# A helical minibinder on a Myroides acetyltransferase

## The starting design

The target is an acetyltransferase from Myroides, possibly a single domain of it.

Target sequence: MLVVGAGGFAKELLQVLEFNNEYKNIVFFDNVNEHNLVIGNKYTVLKNDEQCEEYFRNSDYSFSLGIGNGVIRHKLSSKFALMNGILISIISKKAEIGNHVEIGEGATILAGAIISNSAKIGRGLLMYYNAIITHDCEIGDFVELSPGATILGRVKIGDFTHVGANATVLPDIVIGNNTIIAAGAVVTKNVPDNCVAIGIPAKIIKKE

Starting binder, 73 residues: SESEEERRDYEELRRLAEELYEKHRERIEEFFRENPKGDLKSYAEFYAELKRDDPLGKRIMEILERMKRRALR

Folding the sequences together gives this model.
Amino acid sequence: MLVVGAGGFAKELLQVLEFNNEYKNIVFFDNVNEHNLVIGNKYTVLKNDEQCEEYFRNSDYSFSLGIGNGVIRHKLSSKFALMNGILISIISKKAEIGNHVEIGEGATILAGAIISNSAKIGRGLLMYYNAIITHDCEIGDFVELSPGATILGRVKIGDFTHVGANATVLPDIVIGNNTIIAAGAVVTKNVPDNCVAIGIPAKIIKKE
Amino acid sequence: SESEEERRDYEELRRLAEELYEKHRERIEEFFRENPKGDLKSYAEFYAELKRDDPLGKRIMEILERMKRRALR
């Protein structure tokens, strides 16, 4: 399986890959750091597209996202899909997924994360350690939930939105696209697209 | 509604959060004027400090922890 990215987040993902222990022929890709030829003292880092295409032909077409930024995750998912790559999810065996949950391709779900009953989630989700999505939530594409972020019941979150560490979103709230909820915020009212919301209660600051 | 207890926690949390903001309005607004560019780490540290300085912060955290535990049951 090809991991796209070989930086700090890719090392977090490697911990999940090794703990789950169900992936074969793991290689990484990083065309930014010219000197990073090995990760974790044993995993080869591919440096260009031709090497990735050769890997796909000789091993398998599965790839995962080893980058944390949602916009970059989206771009890389599209790039490697054009090489006939198949985007897969990496879900920690220490995560809990409830009944009737729908999760799009390319999710990355770290240890202690919980997704409760009937959540519907788009592509490219990133859930860090102990992040929580509760019942009947609707989560867009390439959403990032930082460590301990808590999304309460029937919440809706738009595409490319980031919920900061230990932030809490109260039930029935709607958060738009491309929005940032600061760490530790308590979101008590809807938040529009293209905003940053901060504090307790979360207040919108102008961002554009 | 899932339960009456959940609804009461939700309503109380909204009230306490707004009370905390109103009580510290000047301090919060001054901080935003001094930090207009969204240095999210500084904002998080400021609010962590604000919560520790006020008993309302402790009460808010108690309700948040209860809501989280209920969600995890």

Every structure and outcome here is a computed view of the interface, and none comes from the laboratory. Residues numbered above 100 belong to the target, and all others to the binder.

The binder lays three helices across a largely hydrophobic surface of loops and strands. On helix 1, Tyr10 and Leu13 cover the target's Leu170, Ala17 and Leu20 meet Ile200, and Glu18 forms a salt bridge with Lys203. Helix 2 sets Tyr43 and Tyr47 against Ile198. Helix 3 runs from Ile200 past Val186 and Leu152 to Ile114 and Ile132. Each candidate is built on the current lead, the best design so far, and compared with it.

## Contacts across the three helices

Problem: Is Y43K expected to increase the binder's affinity for the target?

Solution: Yes, an increase is expected. Tyr43 on helix 2 lies against the target's Ile198 and Ile205. Lysine only grazes Ile198, but the binder's Leu40 gains contact with Val196. Removing the bulky ring may let the helix settle more comfortably. This candidate becomes the current lead.

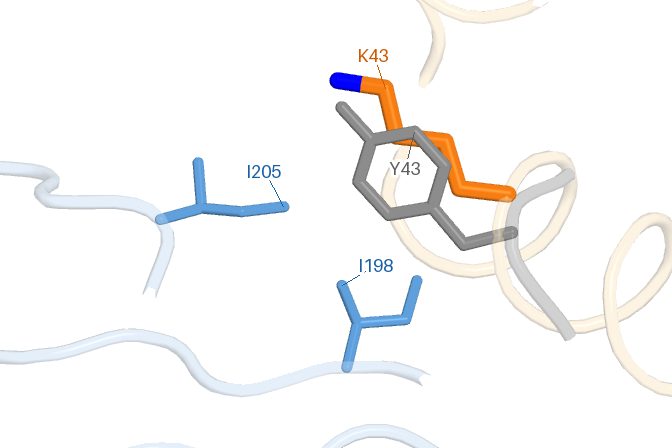
Y43K beside Ile198 and Ile205, with the old side chain gray, the new one orange and target residues blue. Each close-up shows one of several predicted models, with close polar atoms joined by dashes; the description keeps to bonds found in a majority of the models.

Problem: Does R14M+K68M weaken predicted binding?

Solution: Yes, greatly. Met14 keeps the target's Thr188 and removes a positive charge near Lys189, while Met68 adds Leu152 to its contacts with Ile132 and Thr150. Both look harmless locally, but Phe32 loses Ile205 and Leu72 loses Ile132. The binder may sit less well overall, though neither edit can be singled out.

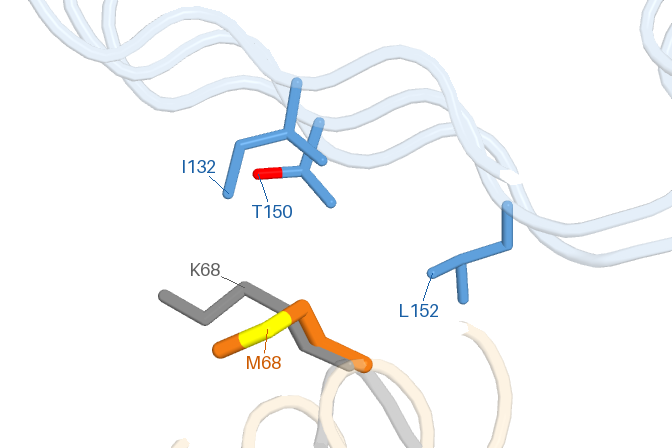
K68M with the target's Ile132, Thr150 and Leu152.

Problem: Assume F32K+L40N were introduced. Is binding predicted to drop?

Solution: Yes, steeply, and the binder can no longer be placed reliably. In the lead, Phe32 covers the target's Ile198 and Ile205, and Leu40 covers Ala182 and Val196. Charged and polar replacements probably suit this greasy patch poorly.

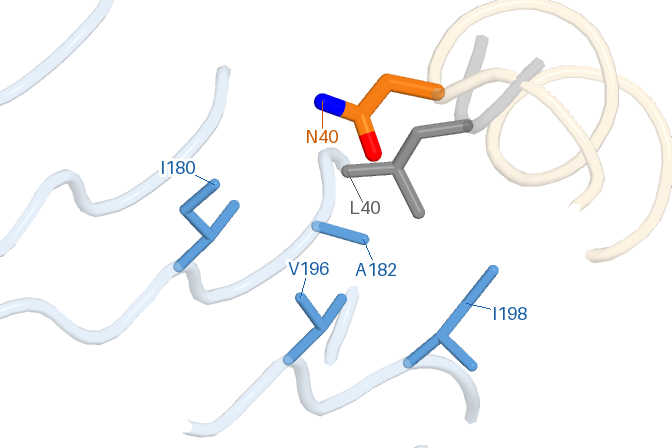
L40N near Ile180, Ala182, Val196 and Ile198, with the candidate laid onto the lead's pose.

Problem: Say whether R14Y+A17Y raises predicted binding.

Solution: It doesn't; it lowers it sharply and leaves the pose uncertain. Arg14 touches the target's Thr188, and little Ala17 fits against Ile200 and Pro201. A tyrosine ring may not fit where a methyl group does, although Tyr14 could also contribute.

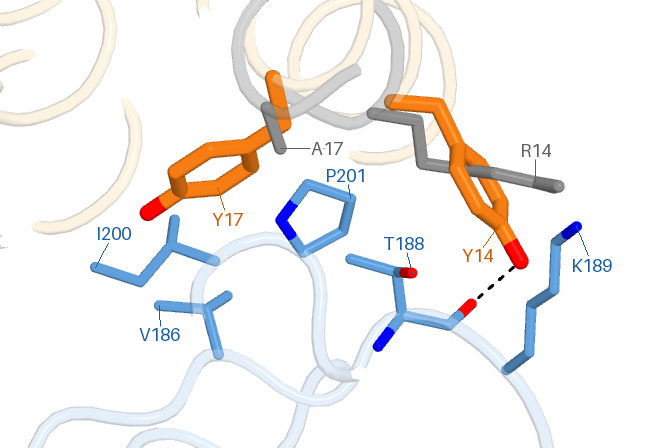
A17Y and R14Y with the target's Val186, Thr188, Lys189, Ile200 and Pro201.

Problem: If E18V+A71F were the only difference from the current lead, would predicted binding remain the same?

Solution: No, it would fall a long way. Val18 gives up the salt bridge to the target's Lys203 and only brushes Pro201. Phe71 reaches beyond Thr134 to Leu152. Helix 1 contacts rearrange: Tyr10 trades Leu170 for Leu152, and Glu6 loses its salt bridge with Arg154. Lost charge pairing, crowding by the ring, or both may be responsible.

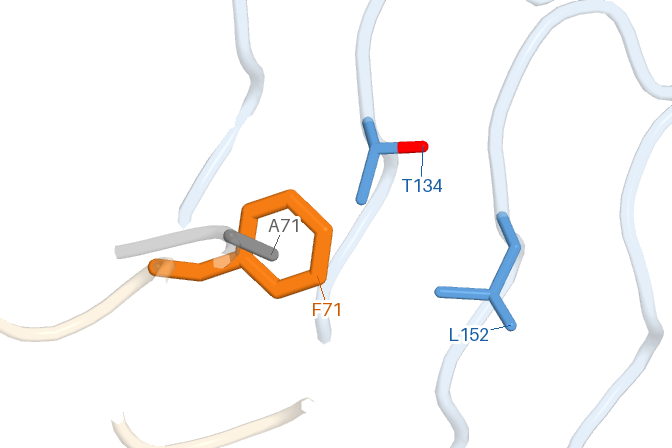
A71F by Thr134 and Leu152, with the old binder laid onto the new pose.

## The patch around the target's Val196 and Ile198

Problem: Is F32V expected to increase affinity?

Solution: No; a large decrease is expected. Phe32, late in helix 1, reaches the target's Ile198 and Ile205. Valine holds neither, and Leu20 also loses Ile200. This lone edit suggests that position 32 needs reach as well as hydrophobicity.

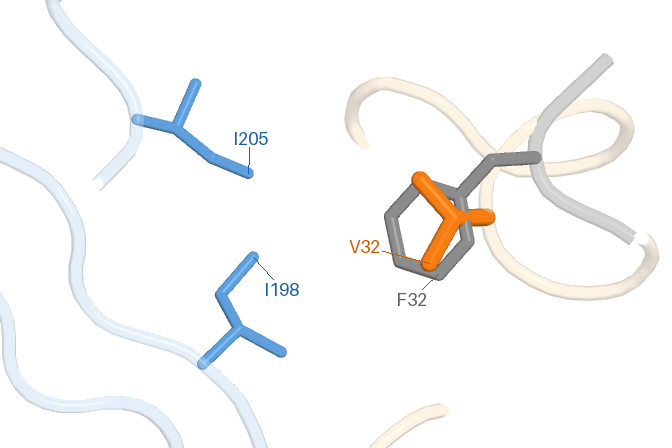
F32V with the target's Ile198 and Ile205.

Problem: Does S1G+A44G weaken modelled binding?

Solution: Yes, severely. Position 1 stays off the target either way. Ala44 rests on the target's Ala183, which glycine scarcely reaches. Leu40 loses Ala182 and Val196, and Tyr10 loses a hydrogen bond to the Thr188 backbone. Glycine plausibly leaves a gap and loosens helix 2, though it is not tested alone.

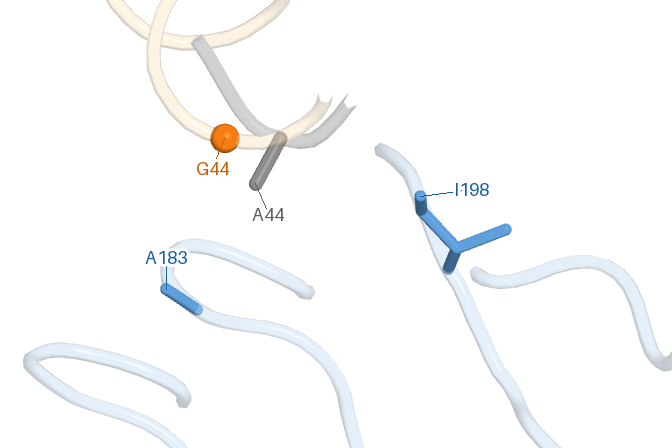
A44G with the target's Ala183 and Ile198.

Problem: Assume Y47W were introduced. Is binding predicted to drop?

Solution: Yes, by a wide margin. Tryptophan keeps the target's Ile198 and Gly199 and adds Ile200, while Lys43 now leans on Ile198. The added contacts do not explain the drop. Perhaps the larger ring is hard to accommodate so near the target's backbone.

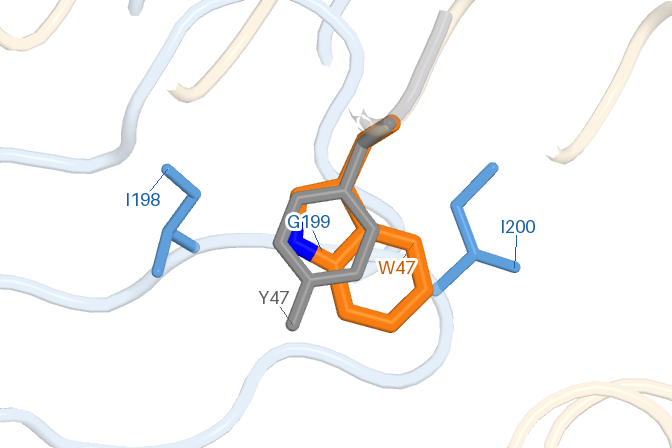
Y47W with the target's Ile198, Gly199 and Ile200.

Problem: Say whether L40H+M67Y raises predicted binding.

Solution: It doesn't; it lowers it greatly, and no dependable pose emerges. Leu40 covers the target's Ala182 and Val196, while Met67 on helix 3 nestles among Leu152, Leu170 and Pro171. Stiffer, more polar rings could disrupt either site.

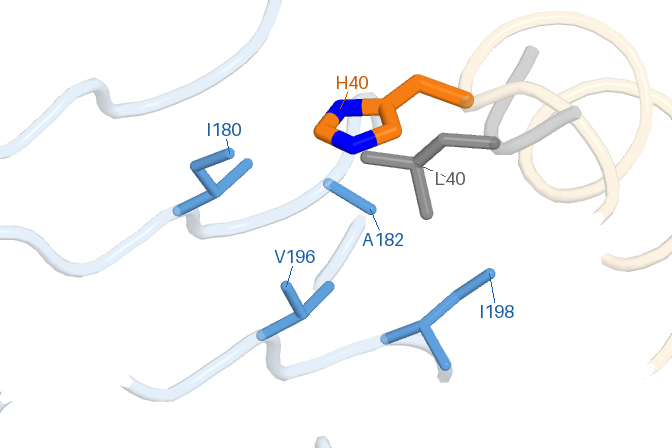
L40H near Ile180, Ala182, Val196 and Ile198, with the candidate laid onto the lead's pose.

Problem: If S1E+L40K were the only difference from the current lead, would predicted binding remain the same?

Solution: No, it would decrease steeply, with the binder's placement again unresolved. Ser1 has no lasting hold on the target, so suspicion falls on Lys40, which would bring a charge to the nonpolar Ala182 and Val196. That fits the asparagine and histidine results, although each involves a second edit.

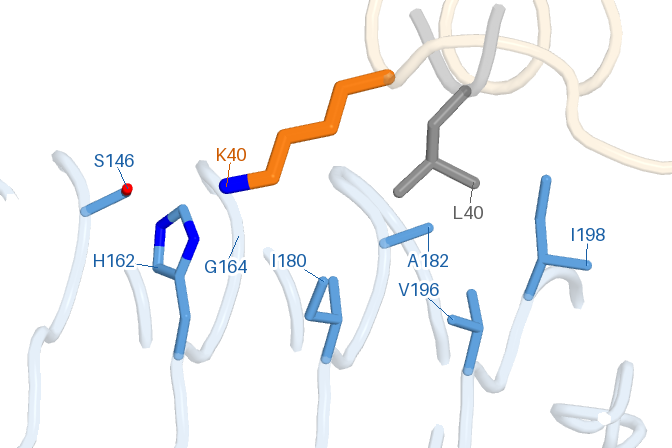
L40K near Ile180, Ala182, Val196 and Ile198, with the candidate laid onto the lead's pose.

## Charged edges and their neighbors

Problem: Is R14L+K41D expected to increase affinity?

Solution: Yes, an increase is expected. Leu14 keeps the target's Thr188 without placing a positive charge beside Lys189. Position 41 remains clear of the target, and Phe32 slips off Ile205. Less repulsion is a plausible reason, but the earlier methionine and tyrosine pairs also removed that charge and fared badly, so the partner edit or side-chain shape may matter too. Both edits enter the current lead.

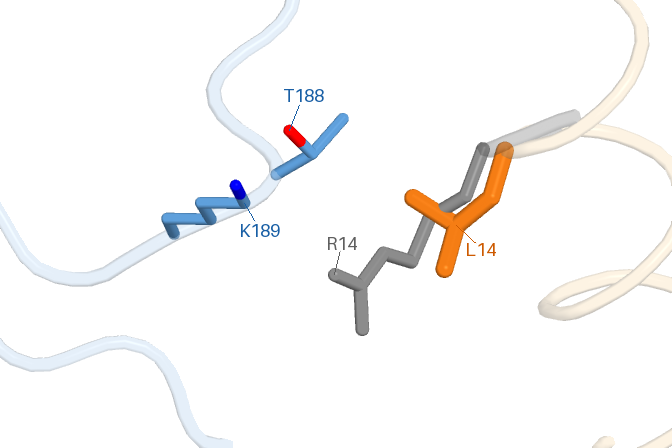
R14L with the target's Thr188 and Lys189.

Problem: Does Y21D weaken predicted binding?

Solution: No, it looks about the same. Tyr21 lies along the target's Lys203, whereas aspartate forms a salt bridge with it. Phe32 regains Ile205, but the binder's Arg25 now sits near Lys203, like charge against like. These effects may cancel, and the lead keeps tyrosine.

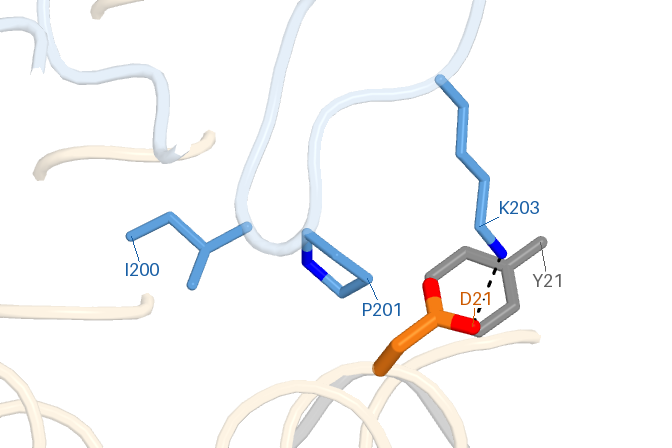
Y21D with the target's Ile200, Pro201 and Lys203.

Problem: Assume L40P+K51A were introduced. Is binding predicted to drop?

Solution: Yes, it is predicted to drop. Pro40 keeps the target's Val196 and swaps Ala182 for Ile180. Ala51 loses the contact Lys51 makes with Ile200, while Lys43 picks up Ile198. The decline is milder than with polar residues at 40, perhaps because proline is nonpolar, but either edit could cause it.

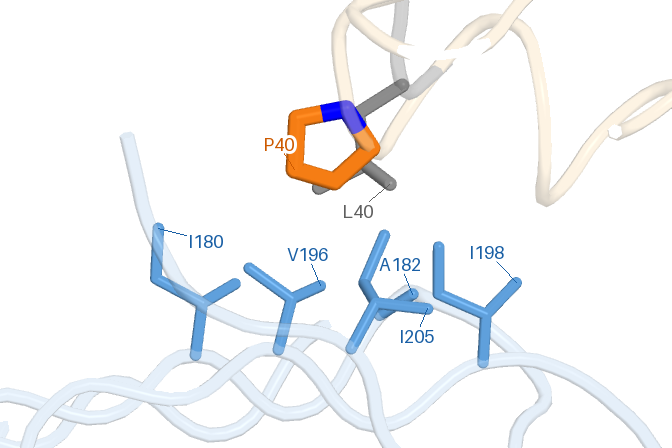
L40P with the target's Ile180, Ala182, Val196, Ile198 and Ile205.

Problem: Say whether I60A+L72R raises predicted binding.

Solution: It doesn't; it lowers it substantially. Ala60 falls short of the target's Ile200. Arg72 keeps Ile132, trades Thr134 for Ile114, and hydrogen-bonds to Asn130 and the Gly112 backbone. Meanwhile Glu6 loses Arg154, Leu40 loses Ala182 and Ala44 loses Ala183. New bonds at one edge apparently cannot repay the losses elsewhere.

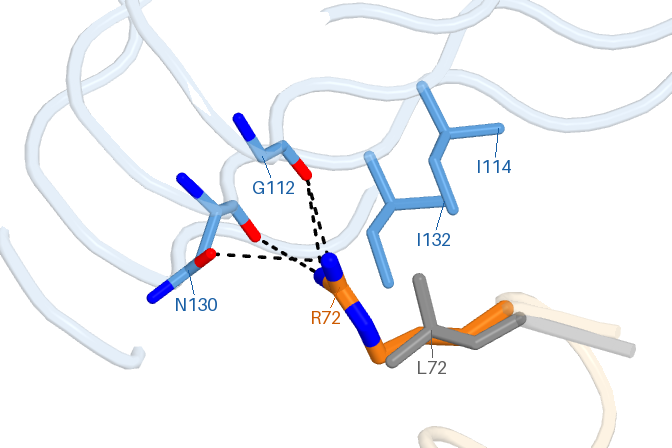
L72R by Gly112, Ile114, Asn130 and Ile132, with the old binder laid onto the new pose.

## Around the target's Ile200 and the binder's outer positions

Problem: If L20F+Y47I were the only difference from the current lead, would predicted binding remain the same?

Solution: No, it would increase. Phe20 keeps the target's Ile200, Ile47 keeps Ile198 and Gly199, and Phe32 gains Ile198. One side chain grows as the other shrinks, possibly giving a snugger fit. That agrees with the poor result for tryptophan at 47, without isolating either edit. Both join the current lead.

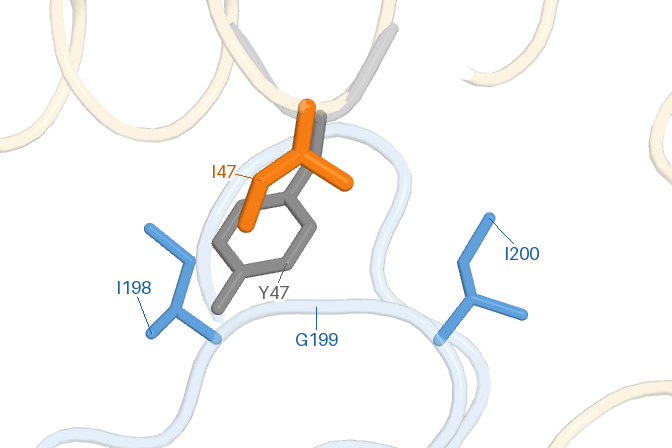
Y47I with the target's Ile198, Gly199 and Ile200.

Problem: Is A44G+K58Q expected to increase affinity?

Solution: No; a large decrease is expected. Gly44 loses the target's Ala183, and position 58 engages the target in neither form. Glycine at 44 has now fared badly with different partners, which strengthens the inference that alanine's methyl group or its preference for helices matters.

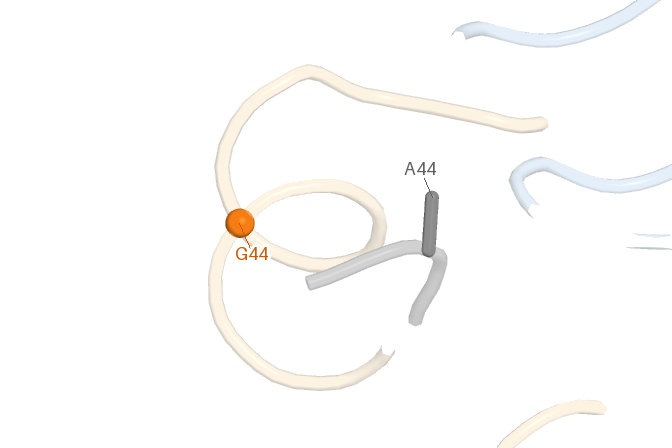
A44G, with the old binder laid onto the new pose and no target residue close enough to draw.

Problem: Does R27K weaken modelled binding?

Solution: No, it looks essentially unaffected. Neither side chain at this helix 1 position makes lasting contact with the target, and the charge is conserved. The lead keeps arginine.

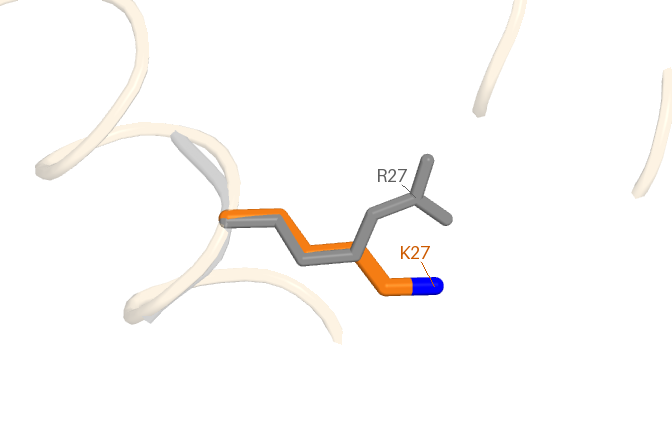
R27K, with no target residue near enough to show.

## The interface as a whole

The best design carries R14L+L20F+K41D+Y43K+Y47I. It is predicted to bind far better than the start, with a confidently modelled interface.

Final sequence: SESEEERRDYEELLRLAEEFYEKHRERIEEFFRENPKGDLDSKAEFIAELKRDDPLGKRIMEILERMKRRALR

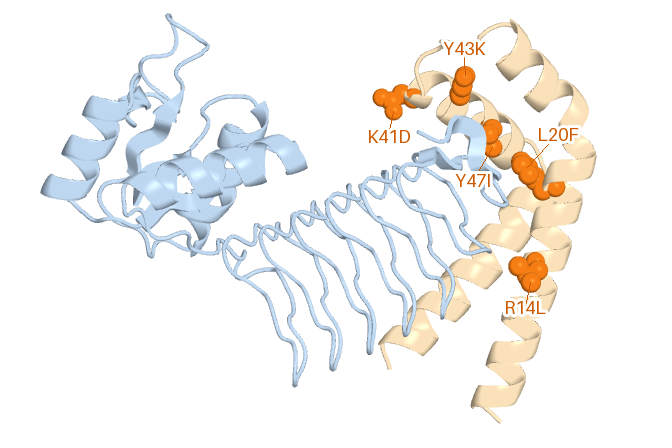
The final complex, with the target pale blue, the binder pale orange and side chains that differ from the start as orange spheres.

The predictions favor well-fitted hydrophobic cover of the target's Val196 to Pro201 stretch and nearby Ile205. On the binder, that means a long aromatic at 32, leucine at 40, and Phe20 together with Ile47. Alanine seems to suit the close approaches at 17, 44 and 71. Tyr10, Leu13, Leu64, Met67 and Leu72 extend the cover over the target's Leu170, Val186, Leu152 and Ile132, though none is tested alone.

At the edges, the favored design pairs Glu6 with the target's Arg154 and Glu18 with Lys203, and has neutral Leu14, introduced with Asp41, at Thr188. Lysine is preferred to tyrosine at 43, while 21 accepts tyrosine or aspartate.

The predictions argue against valine at 32 and tryptophan at 47. From paired edits, they also discourage polar residues at 40, glycine at 44 and large rings at 17, 67 or 71. An added contact is a poor guide by itself: this target appears to favor side chains that fit while leaving the rest of the binder seated.